Designing a helical minibinder against the exodeoxyribonuclease 7 small subunit

The binder covers a long, largely helical surface of the bacterial exodeoxyribonuclease 7 small subunit, where nonpolar side chains lie among glutamates and lysines. The starting design has 81 residues and meets this surface with two helices. Every structure and binding outcome described here is computed, not measured.

Target sequence: MKKEAPDFESALKKLEAIVQKLENPEVPLQEGFALYEEGMKLTGQMKKELNDIEKKVKILQKGAKGDLQEADFEPSEND

Starting binder: SEIDKLKKFAKKHSKGIKKFDKKVKEYRSSKSISSKEKKEMAKEIKKMAKNIFKGALEPLKDLYKFFKKKFKEKKKKKKKS

Backbone model:
Amino acid sequence: MKKEAPDFESALKKLEAIVQKLENPEVPLQEGFALYEEGMKLTGQMKKELNDIEKKVKILQKGAKGDLQEADFEPSEND
Amino acid sequence: SEIDKLKKFAKKHSKGIKKFDKKVKEYRSSKSISSKEKKEMAKEIKKMAKNIFKGALEPLKDLYKFFKKKFKEKKKKKKKS
């Protein structure tokens, strides 16, 4: 369907819907697990997009980007 | 600063995920607890999942708007140096 989801906003709306569903205590636990998995995928996608945007903004501000010295706080970033 | 906010969010989010995973393991390996107690654990698990994502909504939204605006401004005014 949407491979390159350009829609951070769409992902955010889906995450909001997940939260609304999880606020219902009647949700079966099986569905709770499925919602959790979907939410993890959505938040992962959104975090990646934010990280990409942040890097682009930092590059434009700093000018030189041979060394990525300030990006070591993220656990998944170690070129 | 926005970077500190992201760092704080990431740490809290990761901690919540670890707690969730631990609780799910506890739920799945529980052998001699009552049906009522199992129901209570299931409720807690769902609440943990909700809290993880509810806590993520505002930081993600704010950071996206902030960086998107900053990037758009820099692209529009940009002079390649």

Each variant is made from, and compared with, the baseline, meaning the best design up to that point.

1. After Y64->P, the predicted affinity for the target is much lower. In the binder's second helix, Y64 rests against target F8, L50 and I53. Proline keeps F8 and reaches L12 but gives up L50 and I53, and binder K61, F67 and F71 also lose contacts. Proline lacks a backbone NH for helical hydrogen bonding, so the cost probably reflects a disturbed helix as well as the missing ring. The starting design remains the baseline.

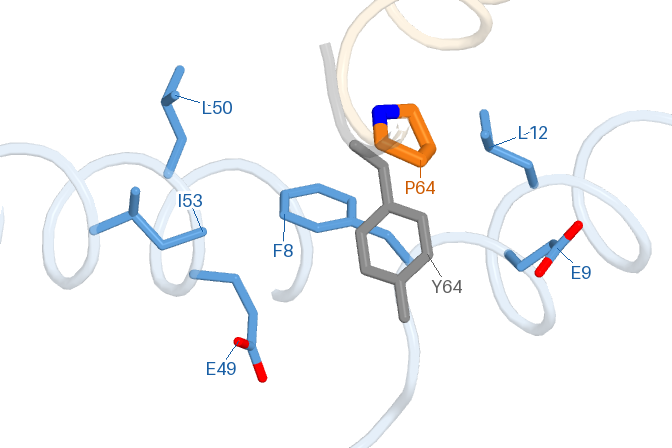
Y64->P near target F8, L50 and I53, with the old side chain in gray, the new one in orange and target residues in blue. The close-ups each come from a single predicted structure, whose polar contacts are dashed; some don't hold up in repeat predictions, and the text doesn't count them.

2. Bearing F53->A + K54->E + L60->A, the binder is predicted to bind far less strongly, and it cannot be placed reliably on the target. In the baseline's second helix, F53 nestles among target L15, I18, Y36, G39, M40 and T43, K54 forms a salt bridge with target E23, and L60 meets target M46. The alanines remove nonpolar bulk and the glutamate would face a like charge. Any of these could contribute, and all are dropped.

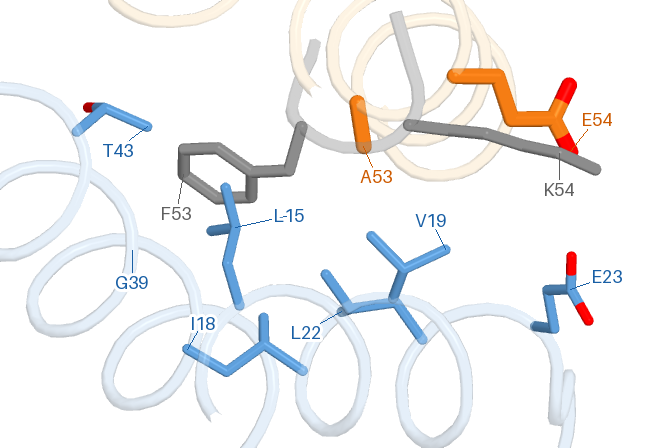
F53->A and K54->E laid onto the baseline pose, near target L15, I18, E23 and T43.

3. For the L57->K + L63->A + K80->N variant, we expect binding to be much weaker than the baseline's, and its position on the target is uncertain. Binder L57 lies against target L15, E16 and V19, and binder L63 against target L50, while K80 has no consistent partner. A charged lysine in the mostly nonpolar site of L57 is a plausible cause, though it is not tested alone. The baseline stands.

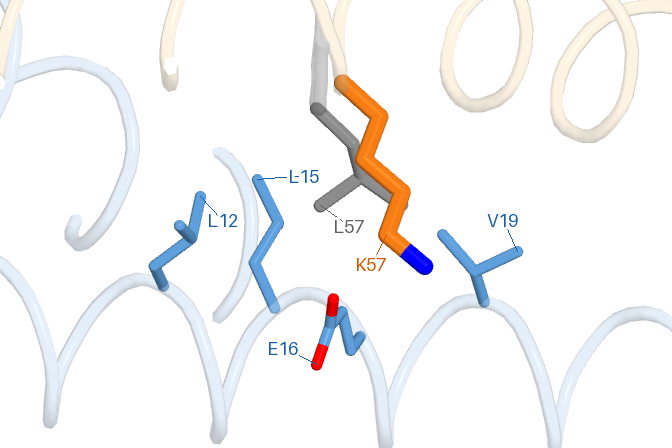
L57->K laid onto the baseline pose, beside target L12, L15, E16 and V19.

4. Modeling suggests that, upon I17->V + L57->R + Y64->L, the binder loses much of its affinity, and no dependable binding arrangement emerges. Valine shortens the first-helix side chain that meets target M40, while leucine replaces the ring beside target F8, L50 and I53. Arginine again brings a charge next to target L15 and V19, which may be the main problem. None of the changes is kept.

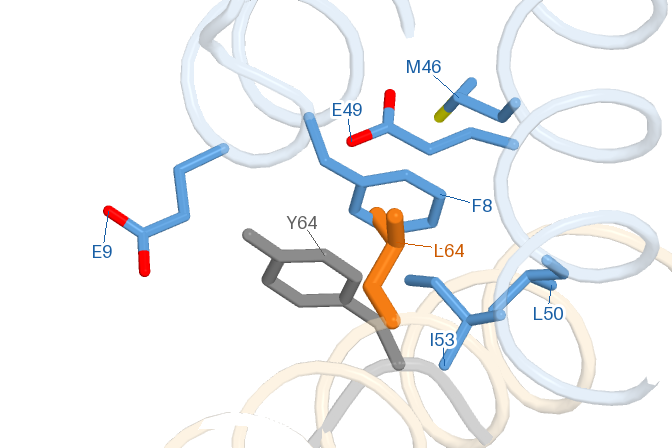
Y64->L laid onto the baseline pose, among target F8, L50 and I53.

5. After Y27->L + K46->L + K61->R, the computed affinity is lower. Binder K46 originally hydrogen bonds to the backbone of target loop residues P25 and V27, which a leucine side chain cannot do. The binder shifts: its L46 moves to target L15, Y36 and G39, its L27 leaves target L29 for Y36, and its R61 trades target L12 for a salt bridge with E9. Other contacts with target F33 and L29 disappear too. The new bridge apparently cannot compensate, and the variant is set aside.

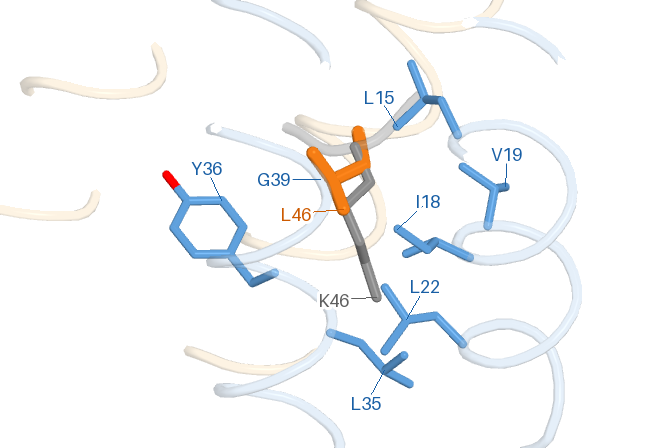
K46->L near target L15, Y36 and G39, with the old binder laid onto the new pose.

6. Bearing I3->T, the binder is predicted to bind more strongly. Near the start of the first helix, isoleucine simply leans against target E54. Threonine keeps that contact and adds a hydrogen bond, its hydroxyl being a natural partner for a carboxylate. Binder L6 also reaches target L50, and binder H13 gains a hydrogen bond to target T43. The better polar match at E54 is a likely source of the gain. This variant becomes the baseline.

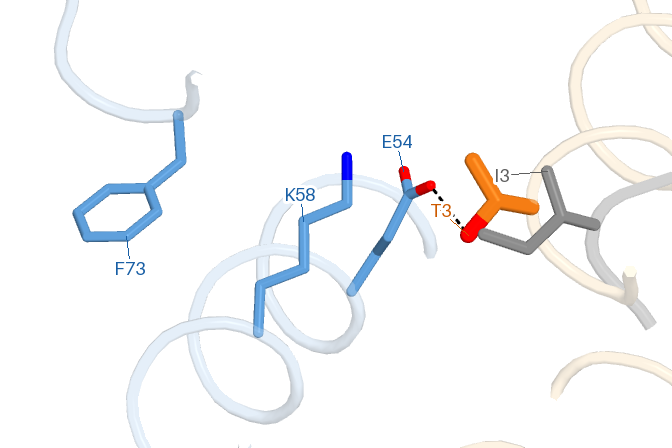
I3->T beside target E54 and K58.

7. For the F20->Y variant, we expect binding on par with the baseline's. Either ring sits against target Y36 from the first helix, and the added hydroxyl finds no new partner. The baseline keeps F20.

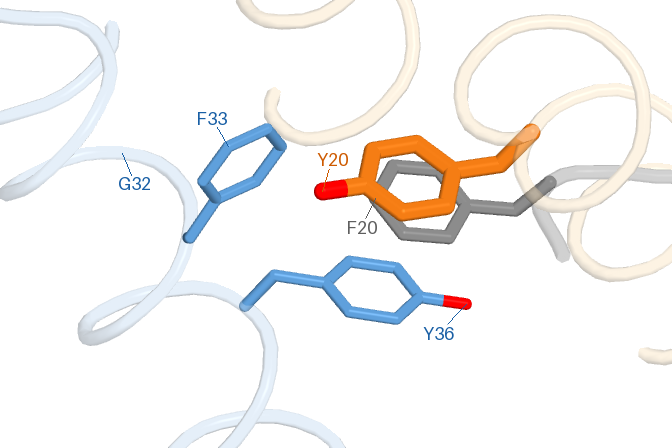
F20->Y next to target F33 and Y36.

8. Modeling suggests that, upon K70->Q, the binder retains its affinity. Lysine and glutamine both reach target V57 from the second helix. Their shared hydrocarbon stem probably supplies the contact, leaving the charge with little role. The change is not adopted.

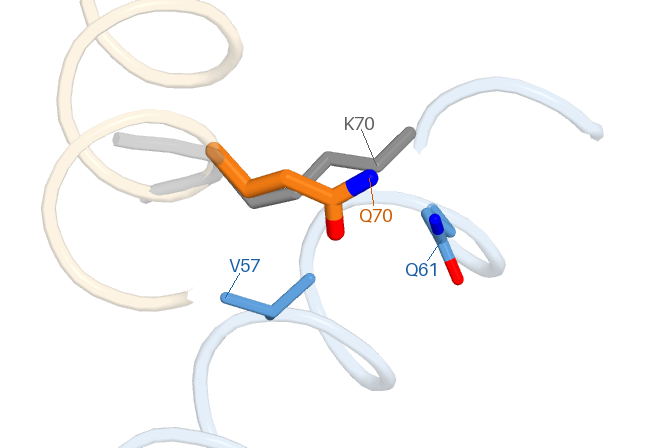
K70->Q near target V57 and Q61.

9. After T3->I + L57->I + F67->D, the modeled affinity is far lower. Binder position 3 loses its hold on target E54. Binder I57 keeps the leucine's partners and adds target L12, although its branching close to the backbone suits a helix less well. Binder D67 retains target I53 but loses E54, and replaces a ring with a negative charge near that acidic residue. Binder L6, H13 and Y64 also lose interactions. The damage may be cumulative, and the baseline is unchanged.

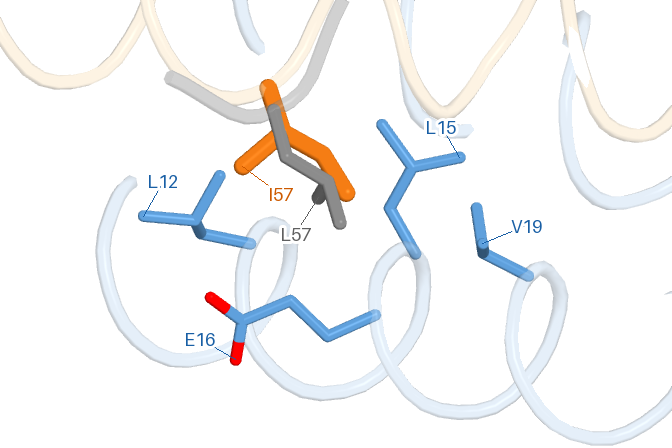
L57->I near target L12, L15, E16 and V19, with the old binder laid onto the new pose.

10. Bearing L63->G, the binder is predicted to bind with about the same strength. Glycine only grazes target L50, which the leucine touched directly. Binder F9 also loses target K47, and binder H13 its hydrogen bond to target T43. These interactions seem dispensable, perhaps in part because binder L6 and Y64 also cover target L50. The baseline retains L63.

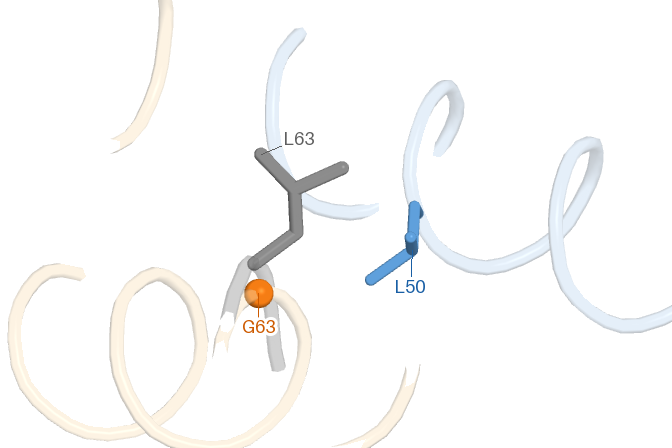
L63->G opposite target L50.

11. For the Y27->H + K46->E + L57->A variant, we expect much weaker binding than the baseline's, and the modeling settles on no trustworthy pose. Histidine offers target L29 a smaller, more polar ring. Glutamate cannot donate the hydrogen bonds that binder K46 makes to the target loop, and alanine would leave space beside target L15 and V19. Their separate costs are unknown, and all are discarded.

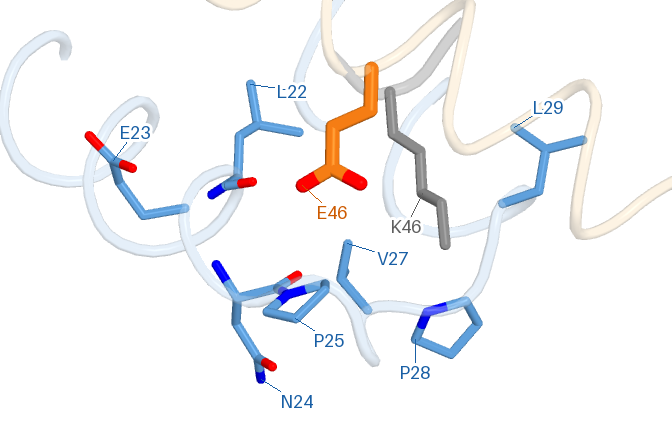
K46->E laid onto the baseline pose, near target P25, V27 and L29.

12. Modeling suggests that, upon L6->F + Y64->M + F67->Y, the binder's affinity holds roughly steady. Binder F6 still meets target L50, and binder Y67 still meets target I53 and E54. Binder M64 preserves the contacts with target F8, L50 and I53 while exchanging E9 for E49. In this combination at least, position 64 needs no ring, which suggests that nonpolar bulk on an intact helix is enough. The baseline stays as it is.

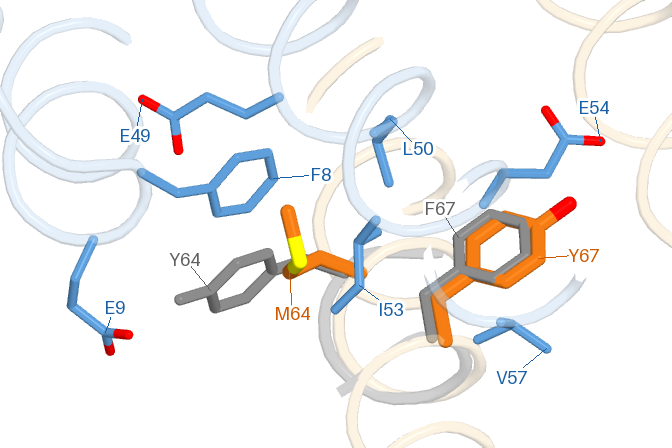
Y64->M and F67->Y near target F8, L50, I53 and E54.

13. After H13->Q, the predicted affinity is essentially the same. The histidine, in the first helix, hydrogen bonds to target T43, whereas glutamine only brushes T43 and K47. This bond therefore seems to add little, which favors the bond to target E54 as the explanation for variant 6. H13 stays in the baseline.

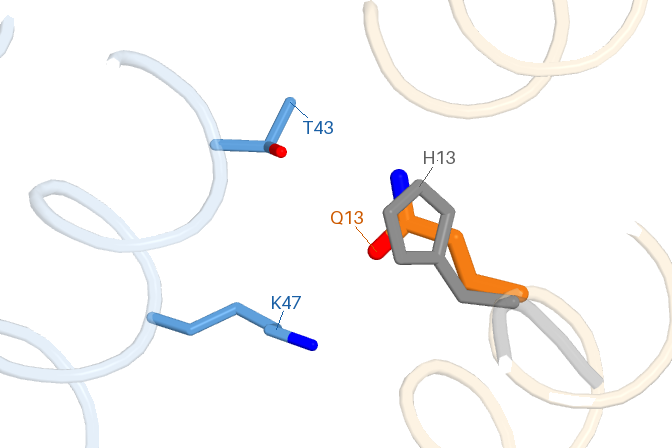
H13->Q beside target T43 and K47.

14. Bearing L60->A, the binder is predicted to bind less strongly. The leucine presses against target M46, but alanine makes only glancing contact with target F8, M46 and L50. Binder Y64 also loses target I53, and binder F9 loses target K47. Shortening this side chain probably leaves a nonpolar hollow underfilled, in contrast to the tolerated truncation at position 63. The leucine is retained.

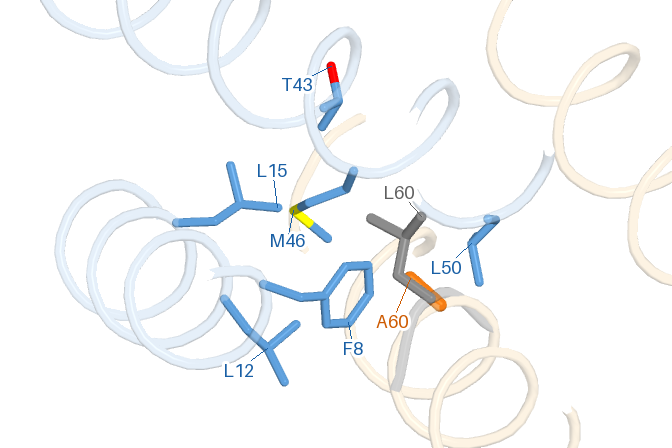
L60->A facing target F8, M46 and L50.

15. For the I17->F + K46->A + K74->H variant, we expect binding to be far weaker than the baseline's. Binder F17 adds target Y36 to its contact with M40, while binder H74 keeps target L60 but loses Q61. Binder A46 touches only target L22, giving up the loop hydrogen bonds and the contacts with V27 and L29. Nonpolar contacts gained elsewhere do not appear to compensate. Loss of the loop bonds is a likely factor, though not an isolated one, and the variant is dropped.

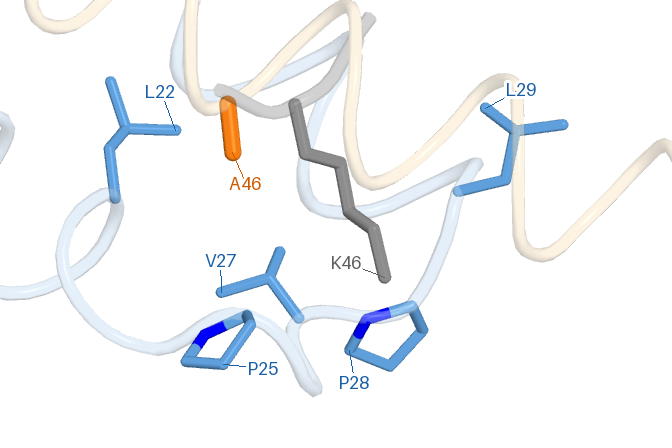
K46->A near target L22, P25, V27 and L29.

16. Modeling suggests that, upon K50->N, the binder loses affinity. In the baseline, this second-helix lysine lies along target L22 and forms a salt bridge with target E23. The shorter, neutral asparagine keeps only L22. Losing the charge pair probably explains the decline, despite a new contact between binder F53 and target L22. K50 is kept.

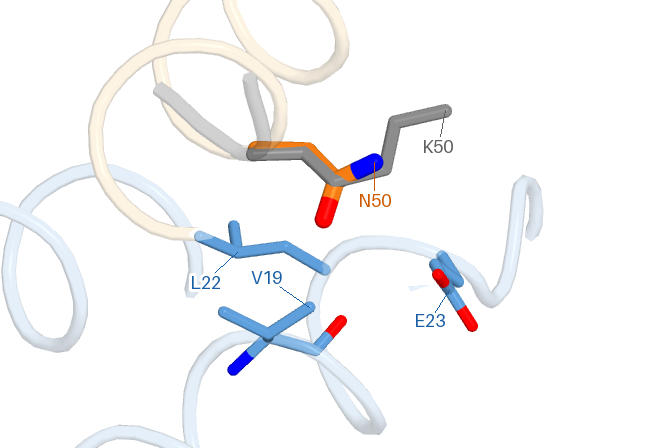
K50->N beside target L22 and E23.

17. After K7->R + F20->Y + A42->Q, the predicted affinity is higher. Binder Y20 still meets target Y36, and binder Q42 meets target L29 as the alanine did. Binder R7, replacing a lysine with no regular partner, approaches the like charge of target K58, which would ordinarily be unfavorable. The contacts do not explain the gain. F20->Y alone was neutral, and the other two changes are not separated. All three enter the baseline.

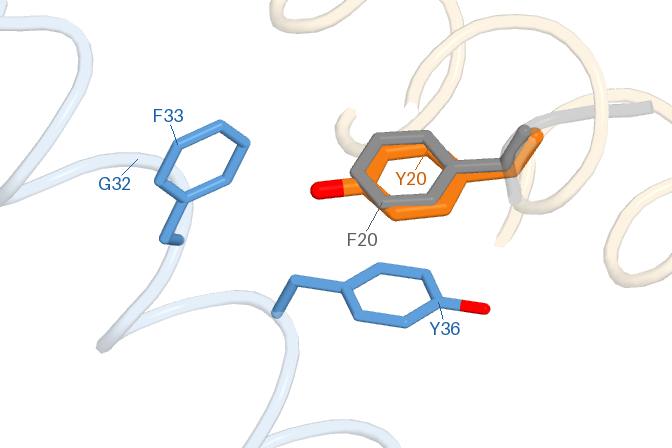
F20->Y near target G32, F33 and Y36.

18. Bearing K74->E, the binder is predicted to bind more strongly. Toward the end of the second helix, glutamate keeps the lysine's contacts with target L60 and Q61 and adds a hydrogen bond to Q61. Its carboxylate can accept a bond from the glutamine amide, which probably accounts for the improvement. The change is carried forward.

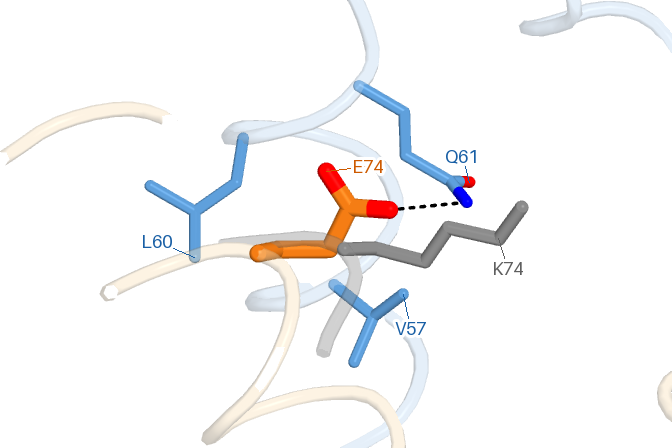
K74->E beside target V57, L60 and Q61.

The best design overall is variant 18, which carries I3->T + K7->R + F20->Y + A42->Q + K74->E. It is predicted to bind far more strongly than the starting design, and its interface is modeled with confidence.

Final binder: SETDKLRKFAKKHSKGIKKYDKKVKEYRSSKSISSKEKKEMQKEIKKMAKNIFKGALEPLKDLYKFFKKKFKEEKKKKKKS

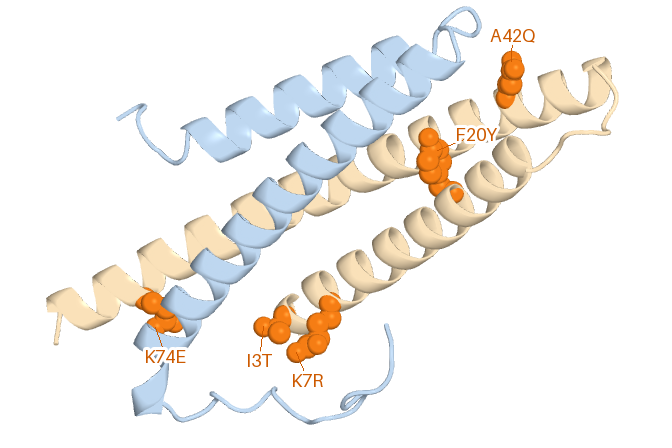
The final complex, with the target in pale blue, the binder in pale orange and side chains that differ from the start as orange spheres.

Against this target, the predictions favor a nonpolar core along the binder's second helix: F53 in the site around target L15, I18 and M40, L57 beside target L15, L60 against target M46, and a bulky residue such as tyrosine or methionine at position 64. The evidence for binder L60 is direct, whereas F53 and L57 were changed only in combinations, all predicted to be much weaker. The first helix adds nonpolar cover for target F33, Y36 and M40, with either phenylalanine or tyrosine serving at position 20.

Around that core, the predictions favor matched polar side chains: threonine at binder position 3 for target E54, glutamate at 74 for target Q61, and lysine at 50 near target E23. Less directly, they support binder K54 for target E23 and binder K46 for the backbone of target P25 and V27. Binder positions 13, 63 and 70 tolerate the changes tried. The predictions argue against proline at position 64 and shorter side chains at 50 and 60 and, on the evidence of combined changes, against charge at 57 or 67 and loss of the lysine at 46.